The starting design was a helical minibinder of 85 residues, lying against the strands and loops of a bacterial lipocalin-like domain-containing protein.

Target: MVMFPPTYAKDRRLLQRTLKVSRRVLLPALLLAVAPAARAQPAPDLAGVWKGTLVNLPLRPNATPVQVTMELGALPTADGQCVPWKTTYSERDTVRATKDYRLCRGTGPQSLFVDEGGGVTLQTSLLGDVLVSSFKAGRVLLVTHLRVRGDTLEEEIITAEDLPATEGVVTMRSRSIQRLQLTRVRREI

Starting binder: RLELELSAAEESSSGSGSSGEELEEYERILKRILRLAKENPGDPEARVEIRKDFIEVLDEILDKFPETESDELEELIDQLITFFF

Predicted starting complex, target first:
């Protein structure tokens, strides 16, 4: 009795064969790999009250610069530890939005998450000195990256949408970048 | 209440209006969502529900106006992205 279409089962086994070919590739790579010595990357110095601006790209007619105040705790280090990550956005001294988040340590050395409240968490990875979160809201992809260099904090939020796949490749239309450029005004929040 | 306003807007959109009138309808819907979001600033569960409404409306906008030149619509989307993400 044919439990599954024979061509489908064969295709699965052919994919297993391509994975078996990876064994041959691994053998040469093992012999030739000369990795640079791993060095401890200093943890990013996130703590502080940060102030500056947000701009949306592309720029729109009549867009007013958005003032940003971000209160961010030190990078959490213990499993389940959370620190504040509150961001307030203002136009002409009027508060436009507030995000009252927490940055939390997940399981694993690169694993963090953003706790938005309301039962929503967003996976966040520490990749070197950059905090990166990628998630979809419907068919819209959002990619955020945040980096601190001295007393400067830069964050970008890239928004893109799926386009129809062709030949098994999904390309995306990039729609916007929100760019934050902030300076630490004090270390205590 | 937002569901009632979304239903009314969807009825207007299906009423064979011009794409300019349909676009203005979506601008009104996004302004409504933004107001509801601002009126519930300390309620994370309300925020999640209002964000779900935004995501559904955004999906409709992207289907109907994939390359719109409306600065108003795009500014509203930028504001809502800032608010919810």
């Amino acid at each position: 009795m044919v439990m599954f279409p024979p061509t489908y089962a064969k295709d699965r086994r052919l994919l297993q064969r391509t994975l078996k070919v990876s064994r041959r590739v691994l053998l040469p790579a093992l012999l030739l790999a000369v990795a640079p010595a791993a060095r401890a990357q200093p943890a990013p110095d996130l703590a502080g009250v940060w102030k500056g601006t947000l701009v949306n790209l592309p720029l729109r007619p009549n867009a007013t610069p958005v003032q940003v105040t971000m209160e961010l705790g030190a990078l959490p280090t213990a499993d389940g530890q959370c620190v504040p990550w509150k961001t307030t956005y203002s136009e002409r001294d009027t508060v436009r939005a507030t995000k009252d988040y927490r940055l939390c340590r997940g399981t694993g050395p690169q694993s963090l998450f953003v706790d938005e409240g309301g039962g929503v968490t967003l996976q966040t990875s520490l990749l070197g000195d950059v905090l990166v979160s990628s998630f979809k809201a419907g068919r819209v992809l959002l990619v955020t990256h945040l980096r601190v260099r001295g007393d400067t904090l830069e964050e970008e939020i890239i928004t893109a949408e799926d386009l129809p796949a062709t030949e098994g490749v999904v390309t995306m239309r990039s729609r916007s970048i929100q760019r934050l450029q902030l300076t630490r005004v004090r270390r205590e929040i | 209440r937002l569901e009632l306003e979304l239903s009314a807007a969807e009825e207007s959109s299906s009423g064979s209006g011009s794409s300019g009138e349909e676009l203005e309808e979506y601008e009104r819907i996004l302004k409504r969502i933004l107001r509801l979001a601002k009126e519930n600033p300390g309620d994370p569960e309300a925020r999640v529900e209002i964000r779900k409404d935004f995501i559904e409306v955004l999906d409709e906008i992207l289907d109907k106006f994939p390359e719109t030149e409306s600065d108003e619509l795009e500014e509203l989307i930028d504001q809502l992205i800032t608010f919810f993400f």

The binder's third helix ran past target Glu116, Ala137 and Arg139, and its fourth past target Arg60, Tyr89 and Gln178. Its last residue, Phe85, rested on target Phe135, Ala137 and Leu142. All structures and outcomes here were computed, and none was tested experimentally. Each mutant was built on, and compared with, the reference: the best design up to that point.

## Mutant 1

Relative to the reference, I55L/E67K/E74Y was predicted to bind far worse. Leu55 still touched target Ala137, but Lys67 gave up the salt bridge to target Arg173. Tyr74 traded bridges to target Arg60 and Arg175 for a hydrogen bond to the latter. Removing two acids beside these arginines may have been costly.

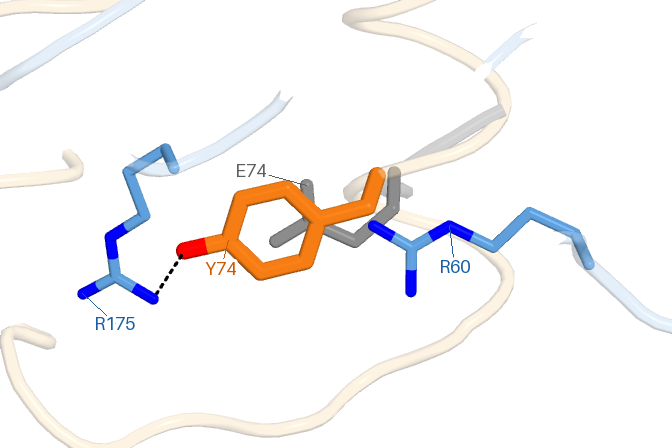
E74Y beside target Arg60 and Arg175, with the old side chain gray, the new one orange and target residues blue. These views use one predicted model apiece and draw its polar contacts as dashes; the description keeps to bonds found in a majority of the models.

## Mutant 2

R51F/E67K badly hurt predicted binding. Phe51 reached target Ala137 but could not replace arginine's salt bridge to target Glu116, and Lys67 again let go of target Arg173. Binder Val48 also left target Gly118 and Val120.

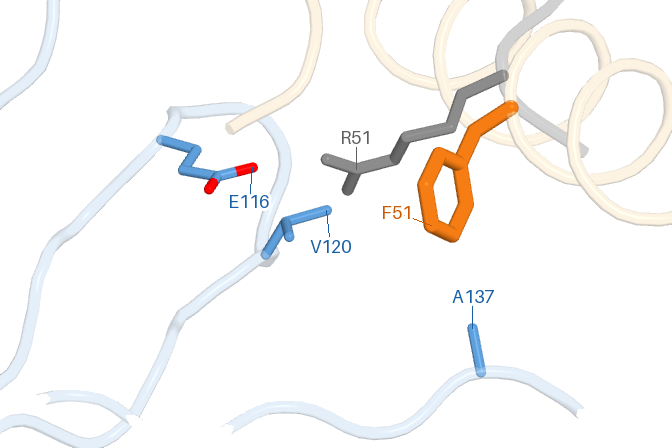
R51F with target Glu116, Val120 and Ala137.

## Mutant 3

With V48I/T82V, the modelled grip was about as tight as the reference's. Ile48 kept valine's contacts. Val82 replaced a hydrogen bond to target Gln178 with packing against it and target Leu54, suggesting that threonine's hydroxyl was dispensable.

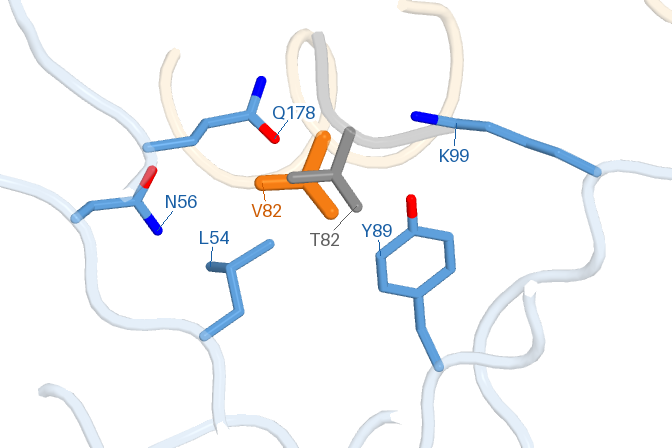
T82V among target Leu54, Asn56, Tyr89, Lys99 and Gln178.

## Mutant 4

R51H/D71M made a far looser predicted partner. Arg51 had paired with target Glu116 and Asp71 had touched target Pro61, but the mutant could not be placed reliably, so there were no new contacts to interpret.

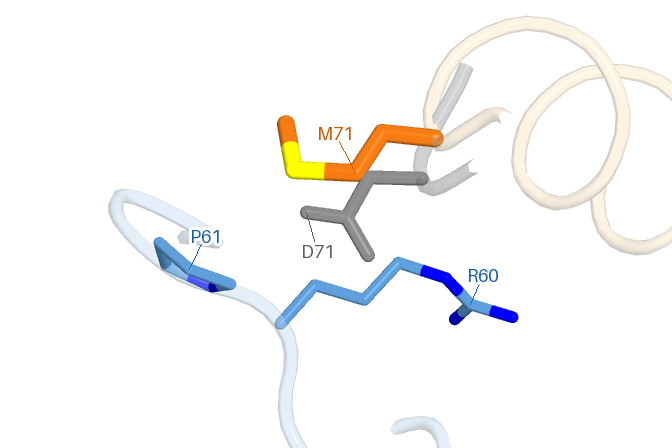
D71M near target Arg60 and Pro61.

## Mutant 5

R47H/L58F/E74R was expected to bind much like the reference. His47 lost the hydrogen bond to target Tyr101, while Phe58 stayed on target Val140. Arg74 gave up both of glutamate's salt bridges, but binder Glu75 paired with target Arg60, perhaps compensating.

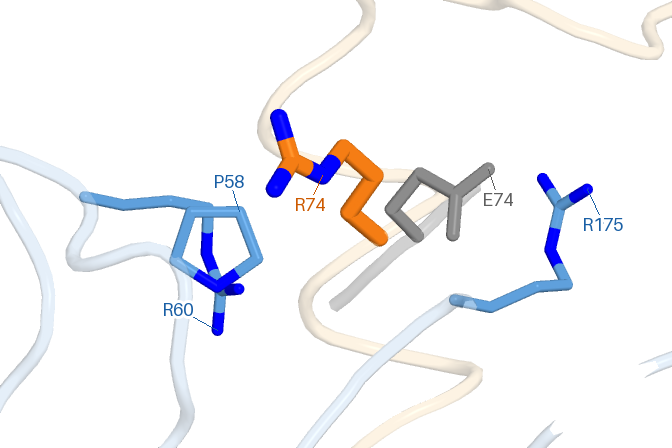
E74R with target Pro58, Arg60 and Arg175.

## Mutant 6

T82L/F85Q did great harm to computed binding. Leu82 stayed on target Tyr89 but lost the hydrogen bond to target Gln178. Gln85 left target Lys99, Phe135, Ala137 and Leu142, touching target Ile157 instead. A polar amide was probably a poor substitute for a ring on that largely hydrophobic patch.

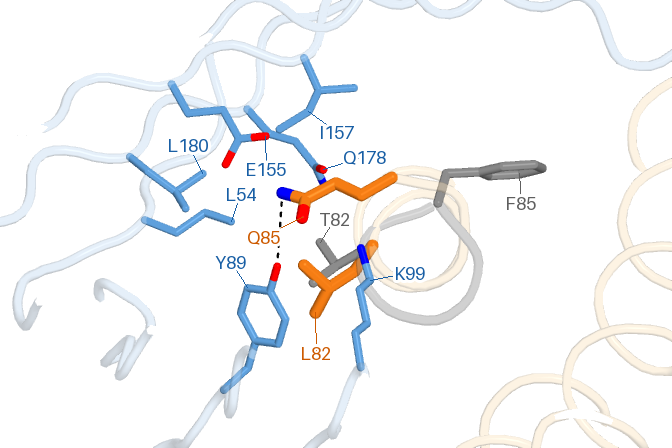
T82L/F85Q with target Leu54, Tyr89, Lys99, Ile157 and Gln178.

## Mutant 7

Once V48S/R51T was made, the predicted grip loosened. Neither small polar side chain held a steady contact, apparently lacking the reach. Both the packing on target Gly118 and Val120 and the bridge to target Glu116 disappeared.

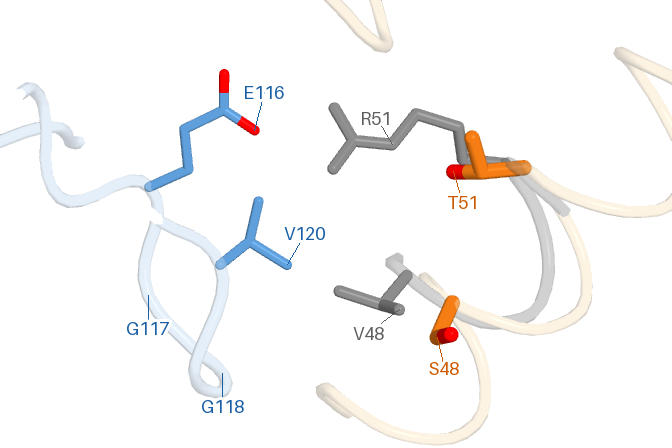
V48S/R51T opposite target Glu116, Gly117, Gly118 and Val120.

## Mutant 8

R51K/D63Q gave the target a looser partner in the model. Lys51 preserved the bridge to target Glu116, while Gln63 reduced a salt bridge with target Arg139 to a hydrogen bond and packing. Either the missing acid or lysine's more limited hydrogen bonding could have been responsible.

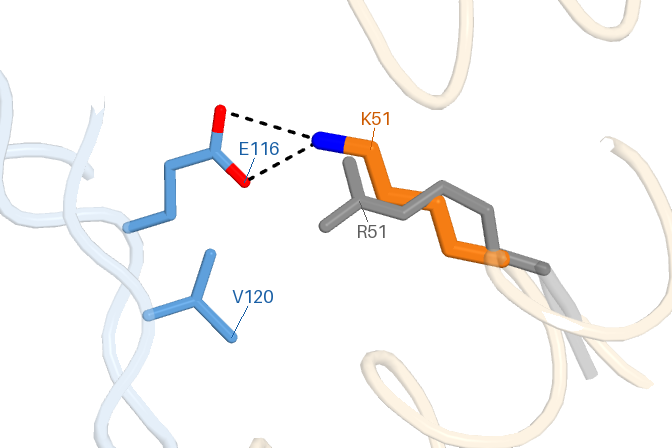
R51K beside target Glu116 and Val120.

## Mutant 9

Compared with the reference, E74R/D78L was predicted to bind worse. Arg74 hydrogen-bonded to the backbone of target Pro58 but put positive charge beside target Arg60. Leu78 stayed on target Asn56 without aspartate's bridge to that arginine. Binder Asp71 picked up a bridge there, seemingly too little to offset losing both acids.

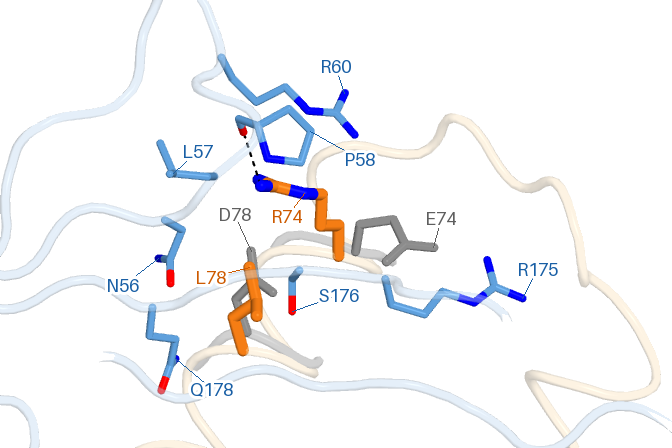
E74R/D78L with target Asn56, Pro58, Arg60, Arg175 and Gln178.

## Mutant 10

R51E/I55T/L62I hurt predicted binding. Glu51 faced target Glu116 with the same charge, probably turning attraction into repulsion. Thr55 still touched target Ala137. Ile62 kept target Glu161 but lost target Arg139 and Arg175, and binder Asp59 lost its salt bridge to target Arg139.

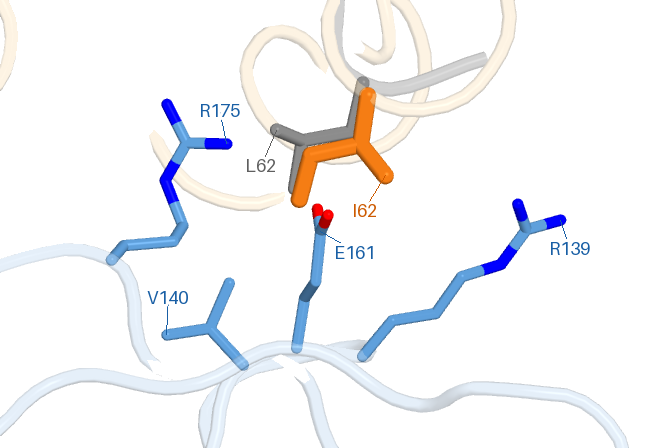
L62I among target Arg139, Val140, Glu161 and Arg175.

## Mutant 11

With E74Q/Q79I, the computed grip stayed about the same. Gln74 only grazed the two target arginines that glutamate had bridged, while Ile79 gained packing on target Arg96. Either those bridges mattered little or the new contact made up for them.

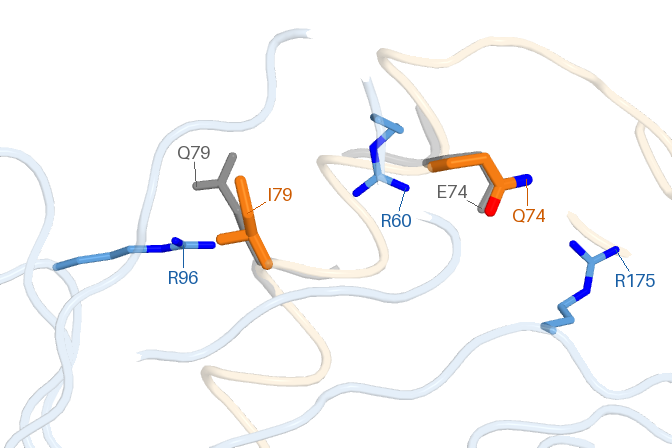
E74Q/Q79I with target Arg60, Arg96 and Arg175.

## Mutant 12

R51Q/F85A made a much looser predicted partner. Gln51 lost target Glu116 and merely brushed target Phe135. Ala85 made backbone hydrogen bonds and touched target Ile157, but a methyl group could hardly cover the patch that phenylalanine had occupied.

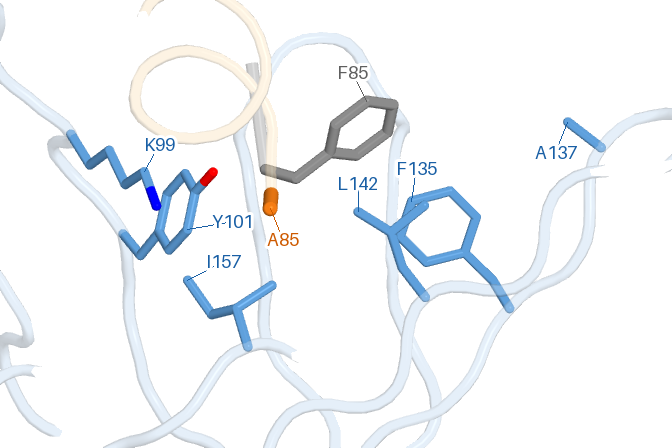
F85A with target Lys99, Tyr101, Phe135, Ala137, Leu142 and Ile157.

## Mutant 13

Relative to the reference, A37V/D78N was predicted to bind better. Position 37 made no steady target contact before or after. Asn78 stayed on target Asn56 but lost its bonds to target Arg60 and Gln178. Binder Asp71 replaced Glu74 and Asp78 in bridging that arginine and, along with binder Glu75, engaged target Asn62. This rearrangement may have helped, though the contacts did not clearly explain the gain. Both changes were carried into the new reference.

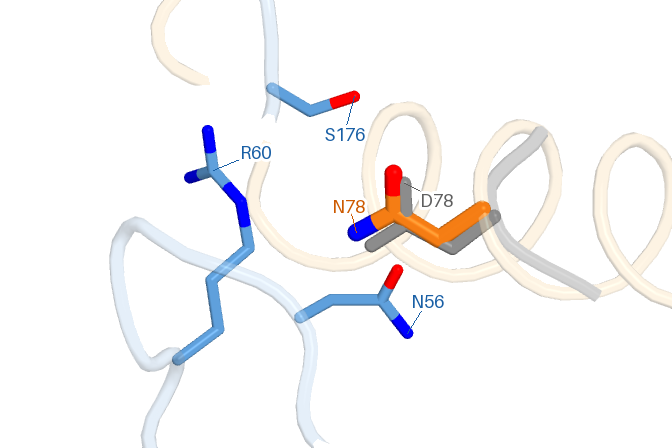
D78N near target Asn56, Arg60 and Ser176.

## Mutant 14

A9L/K38Q/E75D left predicted binding essentially unchanged. Leu9, like alanine, made no steady target contact. Gln38 removed a positive charge near target Arg96, while the shorter Asp75 lost target Asn62 and Ala63. The effects may have been small or may have cancelled.

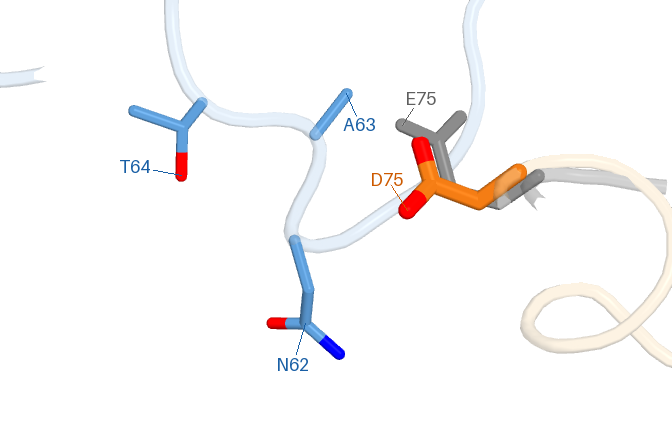
E75D beside target Asn62, Ala63 and Thr64.

## Mutant 15

Once E75K/F85L was made, the modelled grip weakened. Lys75 kept target Asn62 but lost target Ala63, and brought positive charge toward the loop bearing target Arg60. Leu85 touched the same hydrophobic patch as phenylalanine, perhaps filling it less well, and lost the backbone hydrogen bond to target Lys99.

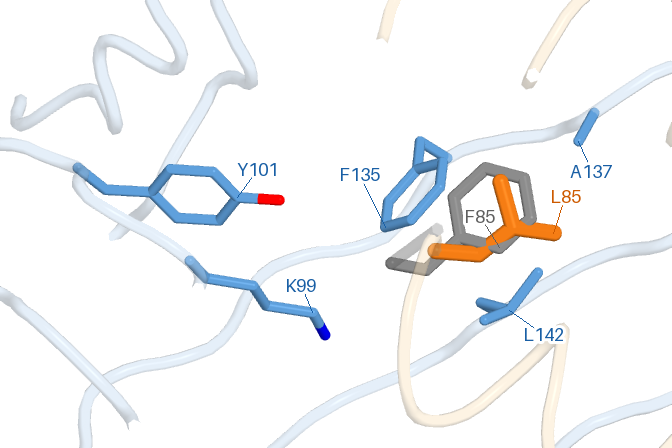
F85L with target Lys99, Tyr101, Phe135, Ala137 and Leu142.

## Mutant 16

P44T/E74D/F85W gave the target a tighter predicted partner. Thr44 stayed on target Gly117. Asp74 bridged both target Arg60 and Arg175, where the reference's glutamate had bridged only the latter. Trp85 kept phenylalanine's contacts with a larger ring, plausibly covering more hydrophobic surface. Binder Lys38 also gained a bridge to target Glu91, although binder Val48 lost its packing and binder Asp59 its bridge to target Arg139. No single change could be credited, and all three were kept.

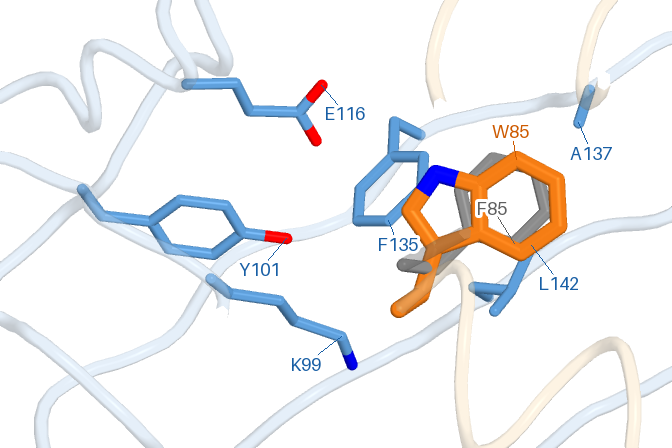
F85W with target Lys99, Tyr101, Glu116, Phe135, Ala137 and Leu142.

## The resulting design

The best design overall was mutant 16, carrying A37V/P44T/E74D/D78N/F85W. It was predicted to bind better than the starting design, with a confidently modelled interface.

Final binder: RLELELSAAEESSSGSGSSGEELEEYERILKRILRLVKENPGDTEARVEIRKDFIEVLDEILDKFPETESDELDELINQLITFFW

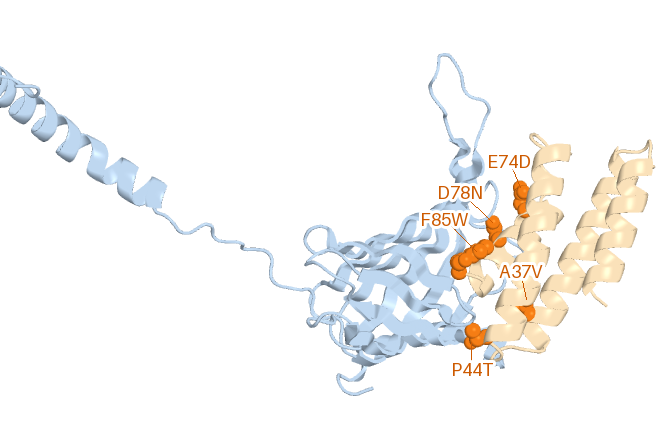
The final complex, with the target pale blue, the binder pale orange and the side chains that differ from the start as orange spheres.

Because changes always came in groups, the lessons are inferences. The predictions most consistently favored arginine at binder position 51, facing target Glu116, and a large aromatic at 85, over target Phe135, Ala137 and Leu142. Every mutant that replaced Arg51, even with lysine, or put glutamine, alanine or leucine at 85 fared worse.

Between these anchors, the favored design kept hydrophobic side chains at binder positions 55, 58 and 62, against target Ala137, Val140 and Glu161, and a small branched one at 82, against target Leu54 and Tyr89. It met the target's arginines with acids: binder Asp63 for target Arg139, and binder Asp71 and Asp74 for target Arg60, with Asp74 also reaching target Arg175. Not every acid was needed, since binder position 74 could go without one and asparagine served at 78. The predictions argued against lysine at binder position 67, against arginine at 74 combined with leucine at 78, and above all against giving up Arg51 or the terminal aromatic ring.